User: A tyrosine sits one residue from the end of this target, a Halobacteria transcriptional regulator of the IclR family, and a helical minibinder is modelled against it.

Target: MTEKANHPIKSLEKTVAIVESLKRLRSATLQTLAADVELHNSTVHNHLSTLREHEYVVKEGDTYRLSLKFLNVGGVLRNDEPLYEAAKPNVDQLAADTGELATLATHERGLAVVLHRAKGESAVDIDTHVGSQVTLHNSALGKAILAHLPDERIEAIIDHRGLPAITENTITDRAELSAELDQIEERGHAFDDEENWRGLRCIGAPILTEAGAVAGAISLSVPKNRIDSDEDREEYVSQIKNVANLIELRLTYS

Starting binder: RRRRDDRDDDDRLAFAARVLGRIAKQLDADDNDDNPETRRLARELLQLLERLQQMRSDGGDEEDMAEIRAEFRRLFRQFRRASASRSR

Structure prediction before any mutation:
């Protein structure tokens, strides 16, 4: 599953580490960056100078940050996603109608990739953004995707990424996950009971293509006290499935 | 080449019919008429697909089927606008 470079370029690996460190730190001095990536100051300086020359890094006084040029790259990628164009208005409406947080994701390399978020009037404030990449097994959104992948693809993803516990409710056993995914495929939606965030209950629905593949998923993230009964759950399930159906149709003819 | 294009269009139409069928069931179960234009267009689209499938089964004329496909595309553009307008 995981493909390693036959002849890795060591200087490129250092550049990637520096970019990832800047993403994590948001803004940092040369000294802080060098300590974080465990490289000599002179090495980090040379990489930063090269990144500045190509306008991927900005220096402000003594600190460095990633350039908004990365946002331009991300914008091109999102504009190329037919799922985003097809789904955005319906995700916005779902959030408005429910009052909750609605999230749209596609998937790539065994991760869910957030394409859009819409906040209803009562929406929770969680730390995700467009471009966030999350594991598939630990959320309603991700489980909806995972349940509609071929079995050998599912096994390869688990072999590569594992089943890390995010909360005490996260499914970390392969047999338990497999049984959950079978149920999700059968009933057409995923539920997570505080498996990704304590205090939240989430509902997810897959978005399928005419070829039978999963293009992505949508989800609602709801404080647990607003999903106390089967009737509460059924209402959200009905709303999200209807939206998923509309998105599937719009995607087919996009 | 042309046969491949026709098969891909038929696959899309078959999938769309299944999705529209699910939408129609949901709309029939929901007495709240929050989106009547989308409901009307979904039903009309489903009727056109059913007619097209029947003509295809009966060996219908390609020009007649092309006219139905053109009407489907026209109504589908309206459907896309109607399904998006609630976000305003």
């Amino acid at each position: 599953m995981t493909e390693k470079a036959n002849h890795p370029i060591k200087s490129l690996e250092k550049t990637v580490a520096i970019v990832e460190s800047l993403k994590r730190l948001r803004s940092a001095t040369l000294q802080t960056l060098a300590a974080d990536v465990e490289l000599h100051n002179s090495t980090v300086h040379n990489h930063l100078s090269t990144l500045r020359e190509h306008e991927y890094v900005v220096k402000e006084g003594d600190t460095y940050r990633l350039s908004l040029k990365f946002l331009n790259v991300g914008g091109v990628l999102r504009n190329d996603e037919p799922l985003y164009e097809a789904a955005k208005p319906n995700v916005d409406q779902l959030a408005a109608d429910t009052g909750e947080l609605a999230t749209l994701a596609t998937h790539e390399r065994g991760l869910a990739v957030v394409l859009h978020r819409a906040k209803g009037e009562s929406a929770v404030d969680i730390d995700t953004h467009v471009g966030s990449q999350v594991t598939l097994h630990n959320s309603a959104l991700g489980k909806a995707i995972l349940a509609h992948l071929p079995d050998e693809r599912i096994e390869a993803i688990i072999d590569h990424r594992g089943l890390p516990a995010i909360t005490e409710n996260t499914i970390t056993d392969r047999a338990e996950l497999s049984a959950e995914l079978d149920q999700i495929e059968e009933r057409g939606h995923a539920f997570d009971d505080e498996e990704n965030w304590r205090g939240l209950r989430c509902i997810g629905a897959p978005i399928l293509t005419e070829a039978g593949a999963v293009a992505g998923a949508i989800s609602l993230s709801v404080p647990k006290n607003r999903i106390d009964s089967d009737e509460d759950r059924e209402e959200y399930v009905s709303q999200i499935k209807n939206v998923a159906n509309l998105i599937e149709l719009r995607l087919t003819y996009s | 080449r042309r046969r491949r294009d026709d098969r891909d269009d038929d696959d899309r139409l078959a999938f769309a019919a299944r999705v529209l069928g699910r939408i129609a069931k949901q709309l029939d179960a929901d007495d709240n008429d929050d989106n009547p234009e989308t409901r009307r267009l979904a039903r009309e689209l489903l009727q056109l697909l059913e007619r097209l499938q029947q003509m295809r089964s009966d060996g219908g004329d390609e020009e007649d089927m092309a006219e139905i496909r053109a009407e489907f595309r026209r109504l589908f553009r309206q459907f896309r606008r109607a399904s998006a307008s609630r976000s305003r």

How should I read the comparisons?

Reply: Every structure and outcome here is a computed prediction, not a measurement. Each candidate is made from the incumbent, the best design so far, and compared with it. Replacements are always in the binder.

User: The first candidate combines Val19His, Phe79Met, Ala84Leu and Arg86Tyr. On the target, Val19 touches Asn245, Phe79 touches Leu249, Ala84 touches Pro89, and Arg86 meets Gln93 and pairs with Asp97. How does its affinity compare?

Reply: It is predicted to fall short, so the starting design stays. No reliable binding arrangement emerges, and no single replacement can be blamed.

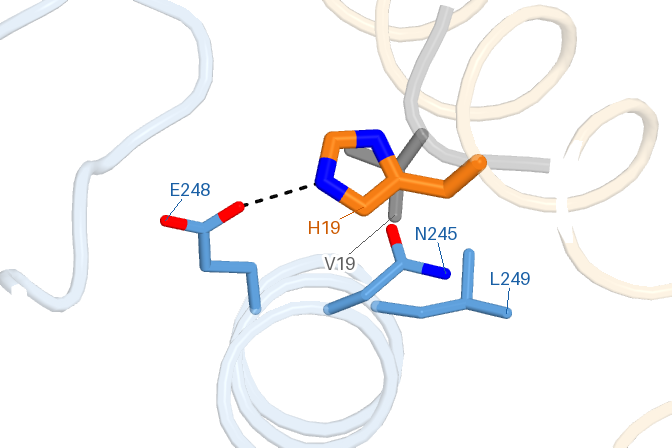
Val19His near target Asn245, Glu248 and Leu249, with the old side chain gray, the new one orange and target residues blue. Throughout, dashed lines are the polar contacts of just the one model drawn; the description keeps to bonds found in a majority of the models.

User: Arg73, in the third helix, has no lasting target contact. Does Arg73Met diminish binding?

Reply: No, predicted binding is enhanced, and this becomes the incumbent. Met73 lies against target Tyr253, whose ring probably suits a flexible, nonpolar neighbour. Binder Arg12 also shifts from Glu210 to that tyrosine.

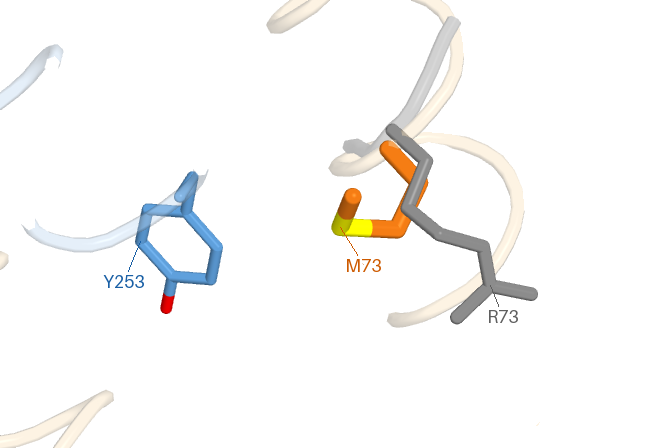
Arg73Met beside target Tyr253.

User: Arg12, in the first helix, rests on target Thr252 and Tyr253. Does Arg12Gln make the binder less sticky?

Reply: Yes, far less in the prediction, so Arg12 stays. The complex is too uncertain to read contacts from, but arginine's reach and charge may suit the aromatic ring.

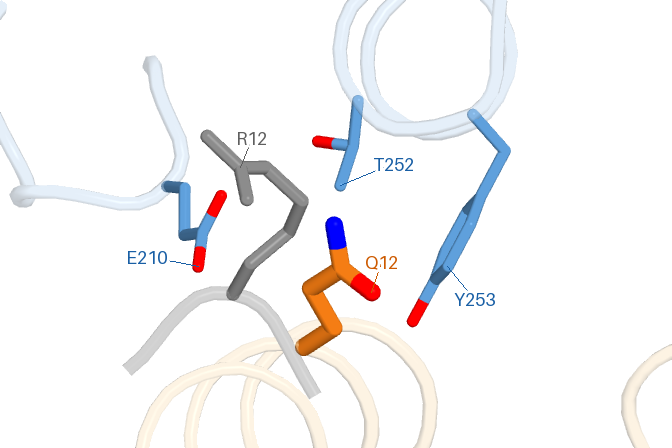
Arg12Gln with target Glu210, Thr252 and Tyr253.

User: Ile23 touches target Asn245 and Leu246, Gln26 touches Asn242, Asp30 has no regular partner, and Arg80 hydrogen-bonds through backbone to the like-charged Arg250. How do Ile23Leu, Gln26Asn, Asp30Gln and Arg80Met together alter recognition?

Reply: Predicted recognition improves, and all four carry forward. Leu23 adds Asn242 to its contacts, Asn26 hydrogen-bonds to it, and Gln30 grazes it and Ser238, though binder Arg22 loses its bond to Asn245. Met80 lies along Arg250, plausibly relieving repulsion, but the credit belongs to the group.

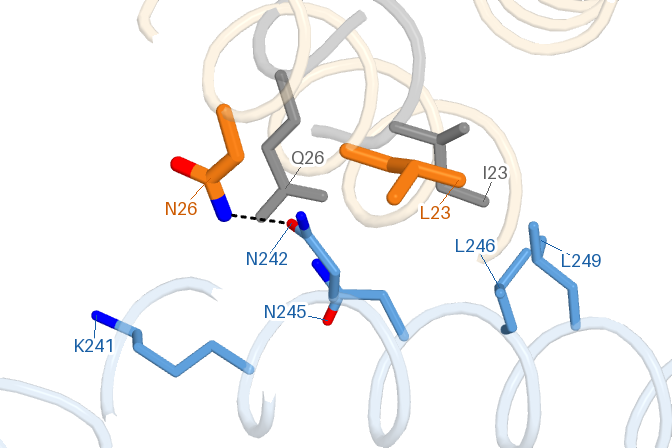
Ile23Leu and Gln26Asn with target Lys241, Asn242, Asn245, Leu246 and Leu249.

User: Leu49, in the second helix, makes no persistent target contact. How does Leu49Val compare in affinity?

Reply: It is predicted to outperform the incumbent and takes its place. Val49 also stays off the target, so the contacts do not explain the gain.

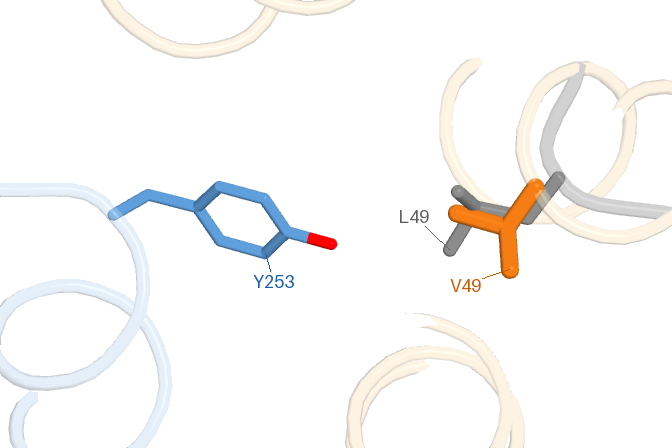
Leu49Val shown with target Tyr253.

User: In this newer incumbent, Arg12 still touches target Thr252 and Tyr253. Is binding diminished by Arg12Gln here?

Reply: Yes, predicted binding is greatly diminished, and arginine remains. Gln12 touches Glu210 and Thr252 but misses Tyr253, which supports the idea that arginine's contact with the ring matters.

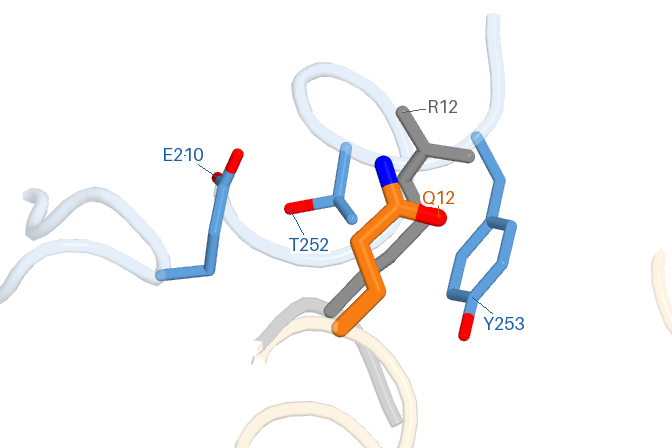
Arg12Gln near target Glu210, Thr252 and Tyr253.

User: Ala84, late in the third helix, now only brushes target Gln93. Is the binder less sticky with Ala84Leu alone?

Reply: No, it is predicted to be stickier, and Leu84 is kept. It settles against Pro89 and Asn90, probably covering surface that alanine is too short to fill.

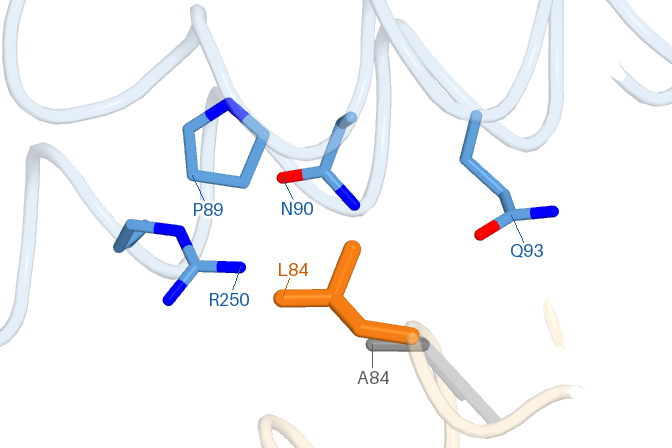
Ala84Leu with target Pro89, Asn90, Gln93 and Arg250.

User: Phe15 covers target Leu208, Thr209, Glu210 and Glu248, and Asn26 bonds to Asn242. Phe72 and Phe76 touch Tyr253, the latter also Leu249. What do Phe15Leu, Asn26Ser, Phe72Met and Phe76Glu do to recognition?

Reply: Predicted recognition worsens sharply, with no dependable placement on the target, and the set is dropped. Losing three rings while putting a charge by Leu249 could be costly, though the effects cannot be separated.

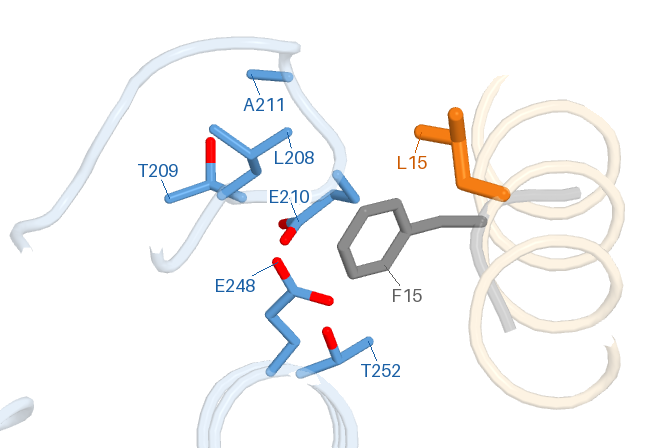
Phe15Leu, laid onto the earlier design's pose, with target Leu208, Thr209, Glu210, Ala211, Glu248 and Thr252.

User: Phe72 leans on target Tyr253. How does Phe72Ile compare in affinity?

Reply: Its predicted affinity falls short, so Phe72 stays. Ile72 loses the tyrosine, probably for lack of reach, and contacts gained elsewhere with Glu210, Ser238 and Gln93 do not compensate.

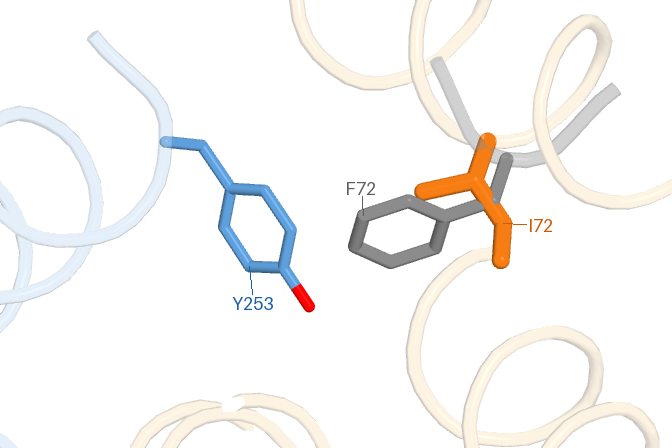
Phe72Ile beside target Tyr253.

User: Asn35 sits in a loop with no stable target contact. Does Asn35Tyr diminish binding?

Reply: No, the model shows it enhanced, giving a new incumbent. Tyr35 hydrogen-bonds to target Gln93 and Asp97 and rests against the latter, so a long ring with a polar tip seems to bridge the gap. Binder Phe79 also gains contact with Leu249, and Ser83 bonds to Asn90.

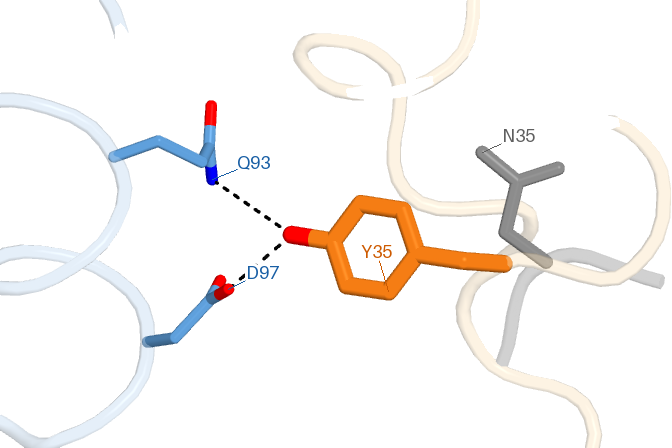
Asn35Tyr with target Gln93 and Asp97.

User: Phe15 lies across target Leu208, Thr209, Glu210 and Glu248. Does Phe15Arg make the binder less sticky?

Reply: Yes, much less by prediction, and it is discarded. Arg15 hydrogen-bonds to Thr252 and the backbone of Leu208 and Thr209, but no longer lies against Leu208 or Glu248. Contacts with Leu246, Asp97 and Asn90 also slip. Those new bonds apparently cannot replace a broad nonpolar ring.

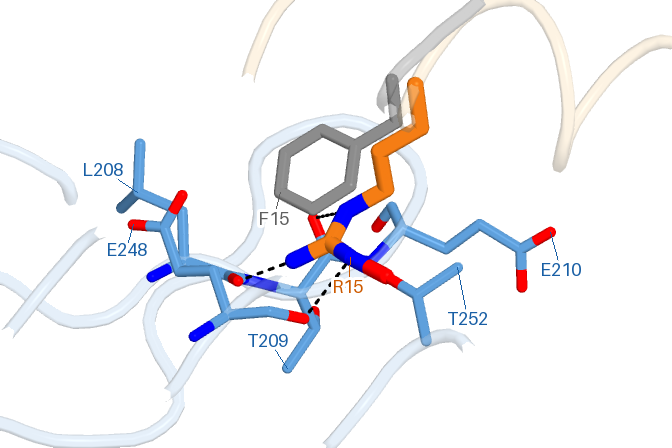
Phe15Arg with target Leu208, Thr209, Glu210, Glu248 and Thr252.

User: Phe79, in the third helix, touches target Leu246 and Leu249. How does Phe79Leu alter recognition?

Reply: Recognition improves in the model, and Leu79 is adopted. It keeps only Leu246, but binder Val19 now reaches Glu248 and Leu27 reaches Asn242. The smaller side chain may let the first helix sit closer.

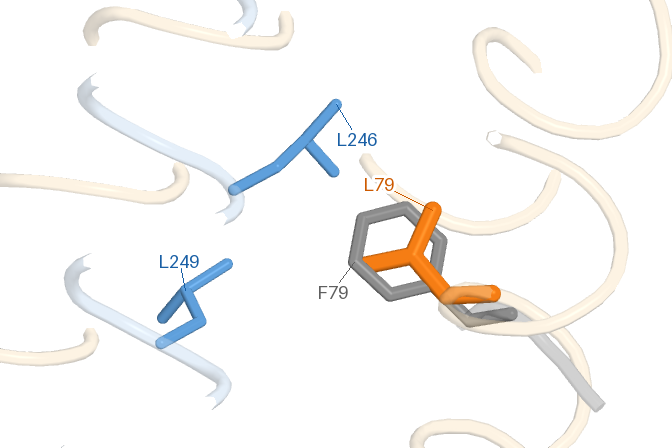
Phe79Leu with target Leu246 and Leu249.

User: Leu23 touches target Asn242, Asn245 and Leu246. How does the reversal, Leu23Ile, compare in affinity?

Reply: It is expected to fall short, so leucine stays. Ile23 misses Asn242, and other binder contacts with Glu248, Asp97 and Arg250 fade. Branching next to the backbone probably fits less well here.

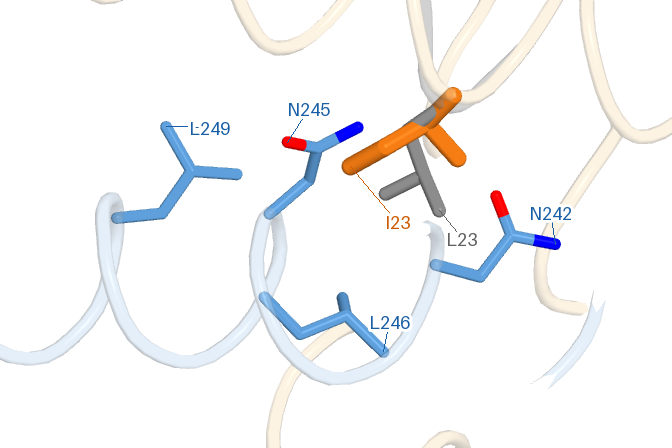
Leu23Ile with target Asn242, Asn245, Leu246 and Leu249.

User: Asn26 nestles against target Ser238 and Asn242 and hydrogen-bonds to both. Is binding diminished by Asn26Gly?

Reply: No, predicted binding is about the same, and the incumbent stands. Gly26 only skims those residues, while binder Arg22 regains its bond to Asn245. That may compensate, or the asparagine's bonds may add little over bonding with water.

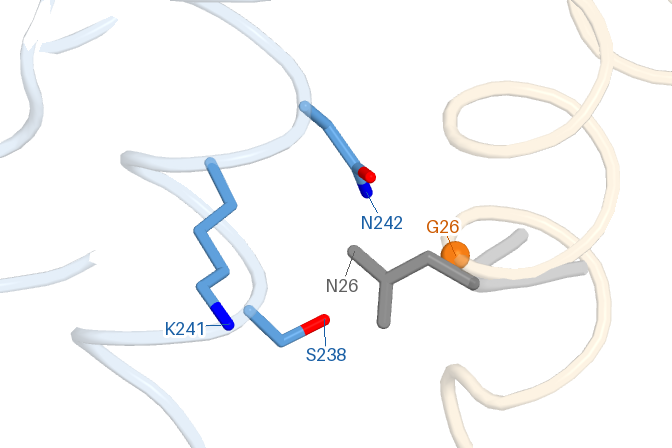
Asn26Gly with target Ser238, Lys241 and Asn242.

User: Leu84 rests on target Pro89 and Asn90. Is the binder less sticky with Leu84Tyr?

Reply: Yes, it is modelled as less sticky and is set aside. Tyr84 keeps Pro89 and hydrogen-bonds to Arg250 but leaves Asn90, and packing on Asn245 and Asp97 is lost elsewhere. The ring may be too bulky.

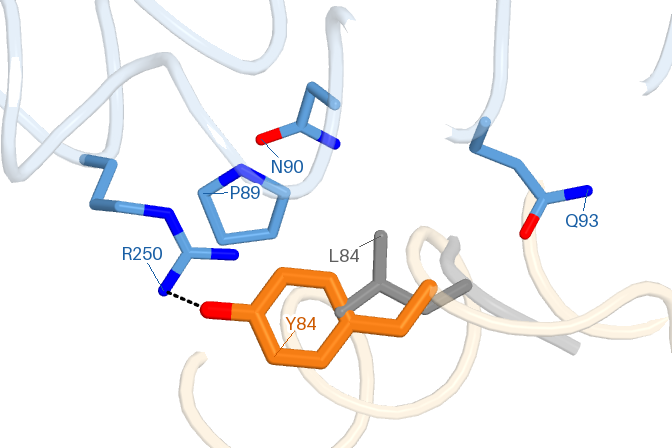
Leu84Tyr with target Pro89, Asn90, Gln93 and Arg250.

User: Asn26 still bonds to target Ser238 and Asn242. How does Asn26Asp alter recognition?

Reply: Predicted recognition worsens, so Asn26 remains. Asp26 makes only glancing contact with Asn242 and Asn245, and binder Leu27 and Tyr35 lose packing. Since glycine is tolerated, the likely cost is an unpaired negative charge more than the missing bonds.

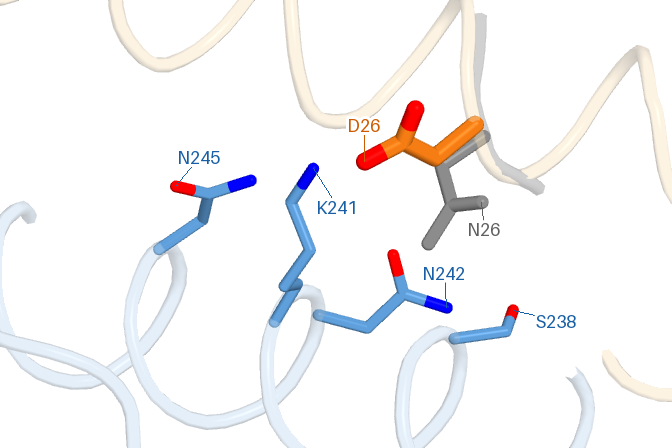
Asn26Asp with target Ser238, Lys241, Asn242 and Asn245.

User: With Leu84 against target Pro89 and Asn90, how does Leu84Arg compare in affinity?

Reply: It falls short in the prediction and is not kept. Arg84 retains Pro89 but loses Asn90 and sits near target Arg250, which probably repels it. Binder Arg86 also loses its salt bridge to Asp97, and Tyr35 its packing there.

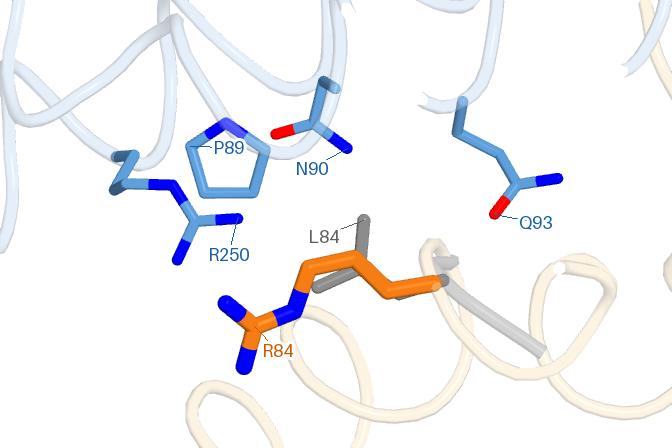
Leu84Arg with target Pro89, Asn90, Gln93 and Arg250.

User: Which design is best overall?

Reply: The incumbent carrying Ile23Leu, Gln26Asn, Asp30Gln, Asn35Tyr, Leu49Val, Arg73Met, Phe79Leu, Arg80Met and Ala84Leu. It is predicted to bind far better than the start, with a confidently modelled interface.

Final binder: RRRRDDRDDDDRLAFAARVLGRLAKNLDAQDNDDYPETRRLARELLQLVERLQQMRSDGGDEEDMAEIRAEFMRLFRQLMRASLSRSR

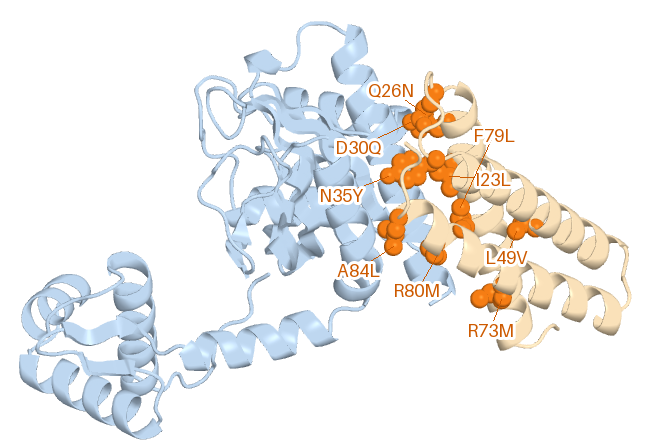
The final complex, target pale blue and binder pale orange, with side chains that differ from the start as orange spheres.

User: What does this target want from a binder?

Reply: The predictions favor surrounding target Tyr253 with binder Arg12, Phe72 and Met73, and laying Phe15 across the loop around Thr209. Phe76 also meets the tyrosine, though it is never changed alone.

Along the target's last helix, they favor leucines at binder positions 23 and 79, with Val19 and Leu20 covering Leu249. Position 26 accepts asparagine or glycine. At the other edge, they favor a mid-sized nonpolar residue at 84 against Pro89, and Tyr35 alongside Arg86 at Asp97.

They disfavor glutamine at 12, arginine at 15, isoleucine at 23 or 72, aspartate at 26, and tyrosine or arginine at 84. At 15 and 84 especially, well-fitted nonpolar contact appears worth more than extra hydrogen bonds.